# Designing a minibinder against a MoaB/Mog domain

The target is a MoaB/Mog domain-containing protein from a marine sediment metagenome.

Target sequence: MKAEIISIGSEILRGQISDTNSNFIVKKLVELSIDVEHISAVSDNPESLLSTLKQALQRSDLIITTGGLGPTEDDITYQTITRALNLKLIKYPEAEKNLKRILKKINKRIFPSNLKQVYLPEGAKIIINQYGTAPAMILEKDNKIICSFPGVPPEI

Starting binder: QLSEEERRKLLLAALYEAVIWFFENYAQAAEDEDGDGGPSDEQMRQIVRVVASMTGDDPEEVEREIREFFEEYREELRRRRR

Computed backbone of the complex, before any changes:
Amino acid sequence: MKAEIISIGSEILRGQISDTNSNFIVKKLVELSIDVEHISAVSDNPESLLSTLKQALQRSDLIITTGGLGPTEDDITYQTITRALNLKLIKYPEAEKNLKRILKKINKRIFPSNLKQVYLPEGAKIIINQYGTAPAMILEKDNKIICSFPGVPPEI
Amino acid sequence: QLSEEERRKLLLAALYEAVIWFFENYAQAAEDEDGDGGPSDEQMRQIVRVVASMTGDDPEEVEREIREFFEEYREELRRRRR
């Protein structure tokens, strides 16, 4: 089985790559018969990300994305996953509850742009991020597993 | 088409990645004073519940497997500090 890691964001292209694929995790995946064959860094450009996602979906069984889950217009990861898989973005009430909790804890207002963070691909299983506003997810579609995690440092 | 066992292995890999991601990106930042940071018990239980719901496995078995994995990872980090 094949795995692919896609790091998303303009800061990633400046040579800041997360160490989430240390020798330890790679060895554990090999024990599961999973080889990490591709590691990509892509800007938050919609067409670049869509092209990268489509290539990953054709060649890999497990696709791991990091970044692009924040509240800005440049945060396009979940939107682009839905475009690549022909899915809808839907609102997850548990994600909205956690967003409100986090922003209240850090004494920040909820802006309309923050509400985009609670829309994730239909069919996703949501992992509530206890430490930030952006939820992670695991999505199973078309015999593929897609996992998306917030960026580094953690996205608010 | 993925076999049932292949699908389970991919979901376990997703579990491992989630745990490492939360440890490295959240707990590591707080570790300067504590040394042994990690995902909170609540964060771990959330990740385990999600993965177990997808595999159909007993959540207690998934939790035991991931805690063993995480302890191996913590031992690896302790060796690096020496």

All structures and outcomes here are computed predictions, with no experimental confirmation.

## 1. W21→M, F22→S, M54→F

On binder helix 1, W21 touches target F149 and hydrogen-bonds to the P150 backbone, while F22 meets target I127, N129 and Y131. M54, on helix 2, lies against target K125 and I138. This design is predicted to bind far more weakly than the start, which is retained.

F54 keeps both partners, but M21 loses the hydrogen bond and S22 makes no lasting contact. Removing two aromatic rings probably leaves this patch underfilled.

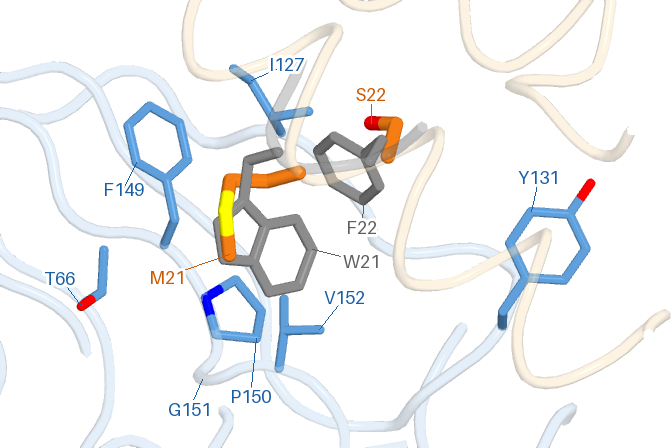
W21→M and F22→S near target I127, F149 and P150, with old side chains gray, new ones orange and target residues blue. In every panel, a dashed line is a polar contact in that particular model; the text counts only contacts that most of the models share.

## 2. Y26→N, V51→F, E76→D

Binder Y26 (helix 1) touches target N129, Y131 and P154, V51 (helix 2) grazes target I138, and E76 (helix 3) meets target F24. Once these substitutions are made, the predicted interaction is strengthened, and all three carry forward.

N26 hydrogen-bonds to target Y131, F51 has no stable partner, and D76 stays on target F24. The new bond may explain the gain, though no substitution is tested alone.

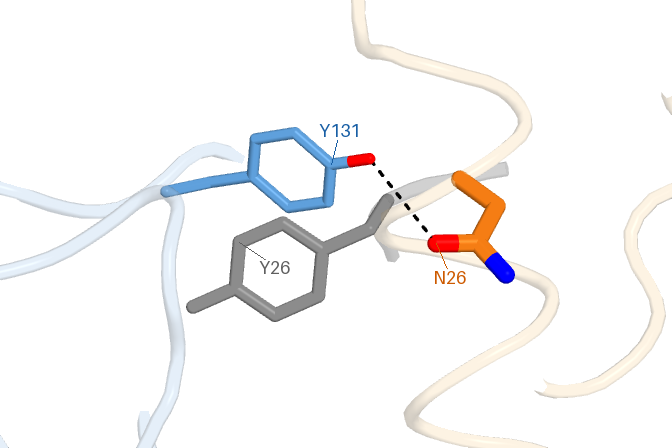
Y26→N beside target Y131, with the old binder overlaid on the new pose.

## 3. N25→V, F69→Y

Binder N25 (helix 1) hydrogen-bonds to target N129 and touches Y131; F69 (helix 3) rests on target F24 and K28. The predicted effect is unfavorable for binding.

Y69 keeps those neighbors. V25 touches target Y131 and P154, but its side chain cannot hydrogen-bond, a likely cost.

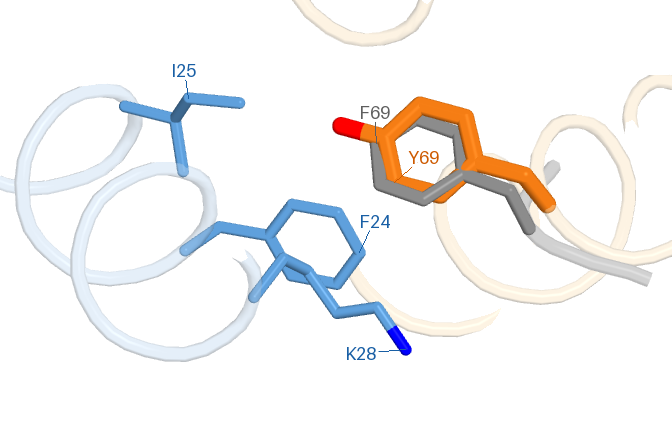
F69→Y beside target F24, I25 and K28.

## 4. L2→F, E17→L

Binder L2, in the opening loop, touches target N143, and E17 (helix 1) lies against target I25, I64 and F149. Predicted binding is weaker than for the best design so far.

F2 adds target K144 and I145, and L17 keeps glutamate's hydrophobic neighbors. These contacts do not explain the decline, though losses elsewhere, including binder W21 against target A136, may contribute.

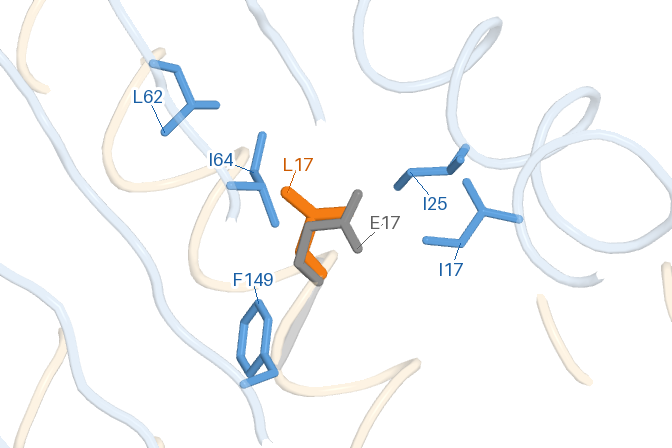
E17→L among target I25, I64 and F149.

## 5. L12→A, N26→D

On binder helix 1, L12 touches target L32 and N26 hydrogen-bonds to target Y131. With both replaced, the modelled interaction is roughly preserved, and design 2 stays in place.

Both positions keep their partners, although D26 loses the hydrogen bond. That bond may be dispensable, or offset by new contacts with target D19 and T20.

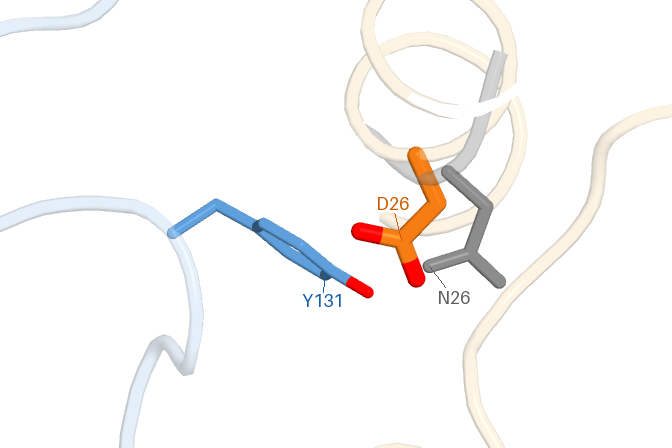
N26→D beside target Y131.

## 6. I20→A, F23→L, N25→Q

On binder helix 1, I20 touches target I25, F23 has no regular partner, and N25 engages target N129 and Y131. The predicted effect is about neutral, and the substitutions are set aside.

Q25 keeps the bond to target N129 and adds V152, while A20 only brushes target I25 and L23 remains unengaged. A gain and a loss may cancel.

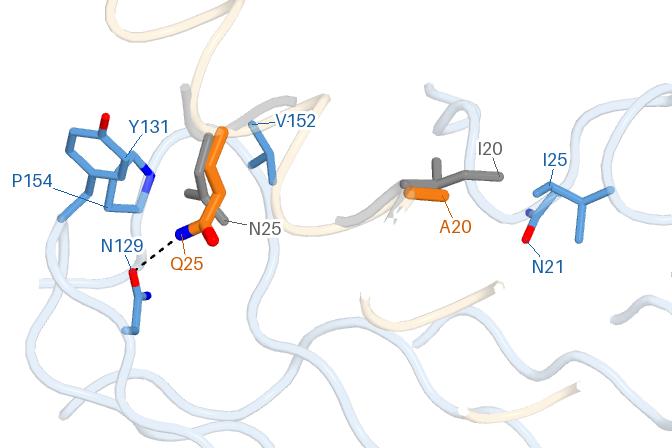
N25→Q and I20→A near target I25, N129, Y131 and V152.

## 7. A13→R, Q28→Y

On binder helix 1, A13 touches target L29, and Q28 skims target V152 and P153. This binder is predicted to be weaker than the best design so far.

R13 reaches target L29, I34 and L62, and Y28 rests on target P153. Placing a charge among hydrophobic side chains plausibly costs more than the added contact returns.

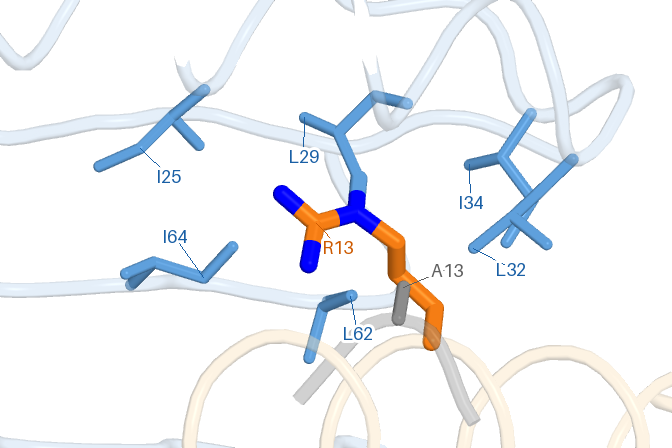
A13→R among target L29, I34 and L62.

## 8. A14→H, Q46→R

Binder A14 (helix 1) sits against target I138 and C147. Q46 (helix 2) touches target I127 and hydrogen-bonds to the I128 backbone. After these substitutions, the predicted interaction is severely undermined.

The binder cannot be placed reliably, so its new contacts are unknown. Histidine may not fit the space alanine occupies, or arginine may forfeit the backbone bond.

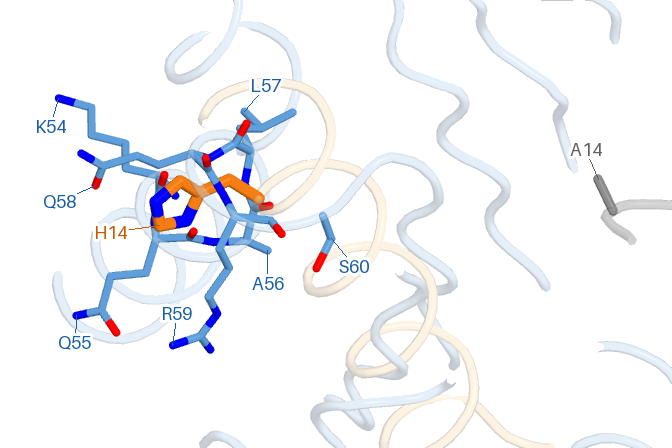
A14→H with the variant overlaid on the earlier design's pose, showing target K54 through S60.

## 9. N25→W, N26→F, D76→Y

Binder N25 and N26 hydrogen-bond to target N129 and Y131 respectively, and D76 touches target F24. The computed effect is strongly unfavorable for binding.

The binder sits differently: W25 meets target V152, F26 meets target Y131, P150 and P153, and Y76 disengages. Trading two small hydrogen-bonding groups for bulky rings may force the shift.

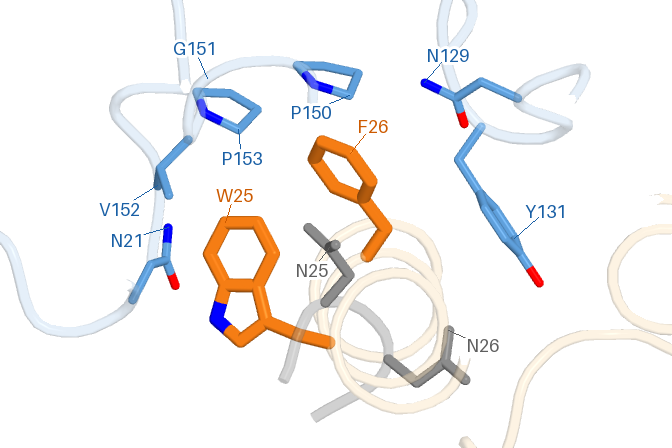
N25→W and N26→F near target N129, Y131 and V152, with the old binder overlaid on the new pose.

## 10. L2→F, E17→Y

Binder L2 again starts on target N143, and E17 on target I25, I64 and F149. Predicted binding is comparable to the best design so far, which remains design 2.

F2 adds target I145. Y17 adds target I5 and L29 and hydrogen-bonds to the T20 backbone, although binder W21 loses its backbone bond. Design 4 also carries F2, so tyrosine outperforms leucine here, perhaps because this site suits a long side chain with a polar tip.

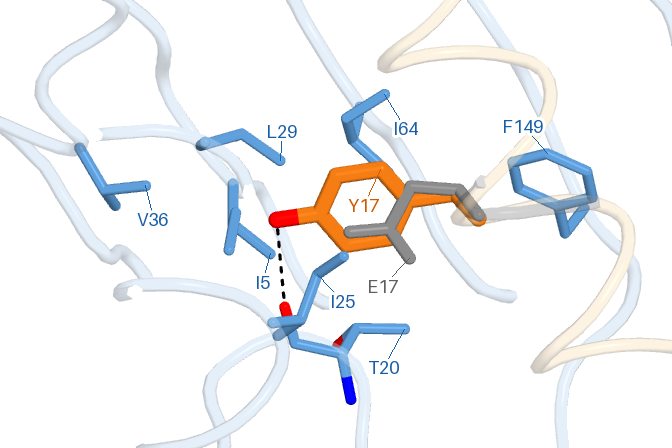
E17→Y among target I5, T20, I25, I64 and F149.

## 11. F22→Q, N25→Q

Binder F22 touches target I127, while N25 engages target N129 and Y131. Once both become glutamine, the predicted interaction is strengthened, and this becomes the best design so far.

Q22 makes no persistent contact. Q25 keeps its partners and adds a hydrogen bond to the target G151 backbone, while binder I20 gains target D19 and T20. The longer reach of Q25 may help, but it brings no net gain in design 6, so context seems to matter.

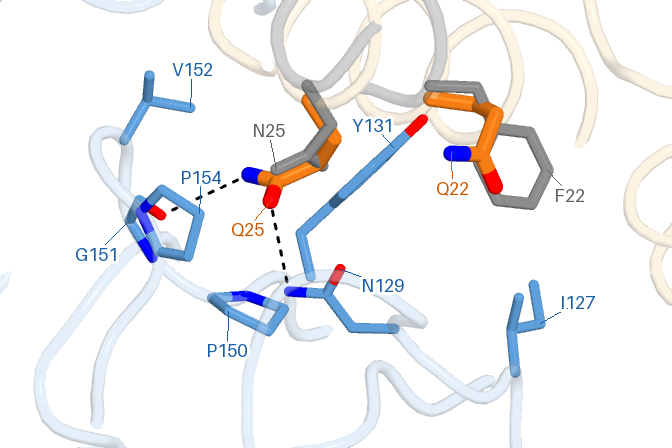
N25→Q and F22→Q near target I127, N129, Y131 and G151.

## 12. W21→L, V50→F

Binder W21 touches target I127, N129, A136 and F149 and bonds to the P150 backbone; V50 (helix 2) touches target K125. The effect on predicted binding is highly unfavorable.

F50 adds target I127 and I138, but L21 retains only F149 and P150, without the bond. As in design 1, a smaller hydrophobic residue seems unable to replace tryptophan's broad ring and NH donor.

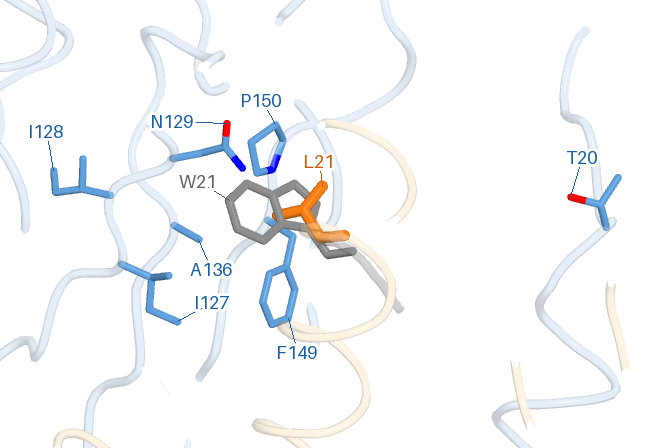
W21→L among target I127, A136, F149 and P150.

## 13. Q1→S, E6→R

At the binder's N terminus, Q1 hydrogen-bonds to target N143, and E6 (helix 1) touches target M1. This binder is expected to bind about as well as design 11, which is kept.

S1 loses contact, while R6 stays on target M1 and forms a salt bridge with D61. One polar interaction may simply replace another.

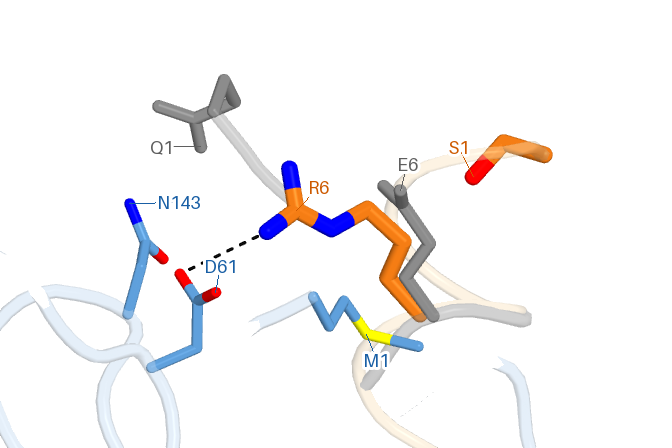
E6→R and Q1→S near target M1, D61 and N143.

## 14. I20→V, S53→K

Binder I20 touches target D19, T20 and I25, and S53 (helix 2) just reaches target K125. After these changes, the modelled interaction is essentially preserved, and neither is adopted.

V20 merely grazes target I25, while K53 settles against target K125, possibly compensating. Together with design 6, this suggests position 20 tolerates smaller residues.

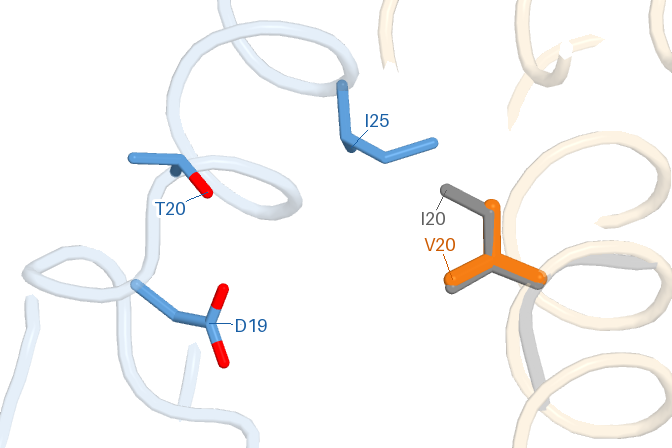
I20→V beside target D19, T20 and I25.

## 15. E17→A, E24→Y

Binder E17 touches target T20, I25, I64 and F149. E24, also on helix 1, hydrogen-bonds to target S18 and the D19 backbone. The predicted effect on binding is unfavorable.

A17 keeps only target F149, Y24 lightly contacts target N21 and V152, and binder Q25 loses its bond to target N129. Lost packing and lost hydrogen bonds could both contribute.

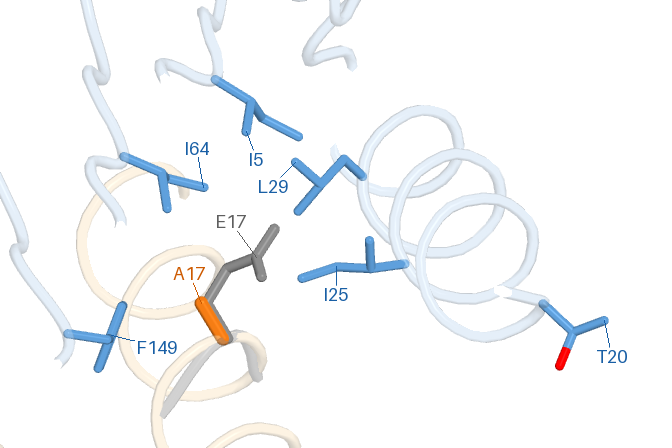
E17→A near target T20, I25, I64 and F149.

## 16. L10→Q, E24→H

Binder L10 (helix 1) nestles among target M1, I34, D61 and I145, while E24 bonds to target S18 and D19. Predicted binding is far weaker than for the best design so far.

No dependable arrangement emerges, so contacts cannot settle the cause. Glutamine may suit the largely hydrophobic site poorly, and histidine may miss glutamate's hydrogen bonds.

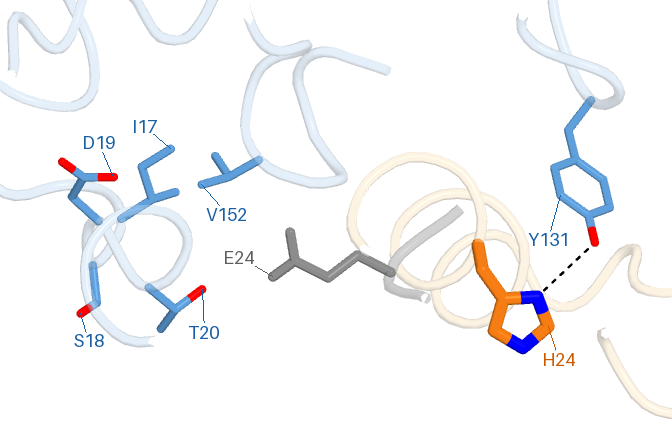
E24→H near target S18, D19 and T20.

## What the predictions favor

The best design overall is design 11, carrying F22→Q, N25→Q, Y26→N, V51→F and E76→D. It is predicted to bind far better than the start, with a confidently modelled interface.

Final binder: QLSEEERRKLLLAALYEAVIWQFEQNAQAAEDEDGDGGPSDEQMRQIVRVFASMTGDDPEEVEREIREFFEEYREDLRRRRR

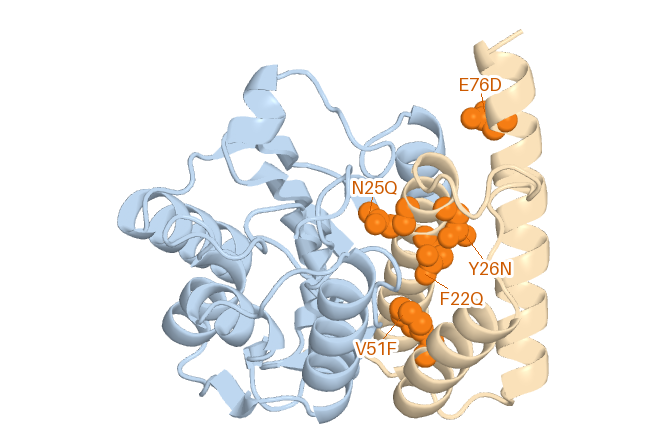
The final complex, with the target pale blue, the binder pale orange and side chains that differ from the start as orange spheres.

Binder helix 1 carries most of the interface. Because substitutions come in groups, preferences at single positions are inferences. The predictions favor leucine at binder position 10, small residues at 13 and 14, and a long, polar-tipped side chain at 17. They favor tryptophan at 21, against target F149 and P150.

Where the helix meets the target's loops, they favor hydrogen bonding: glutamate at 24 for target S18 and D19, an amide at 25 for target N129 (with glutamine able to reach G151), and a small polar residue at 26 beside target Y131. Helix 2 adds support around target K125 to I128, and helix 3 around target F24 and K28.

Binder positions 1, 6, 12, 20, 23 and 53 appear tolerant. The predictions disfavor designs that shrink W21, make position 10 polar, put bulk or charge at 13 or 14, or replace the polar groups at 24 to 26 with rings or hydrophobic side chains.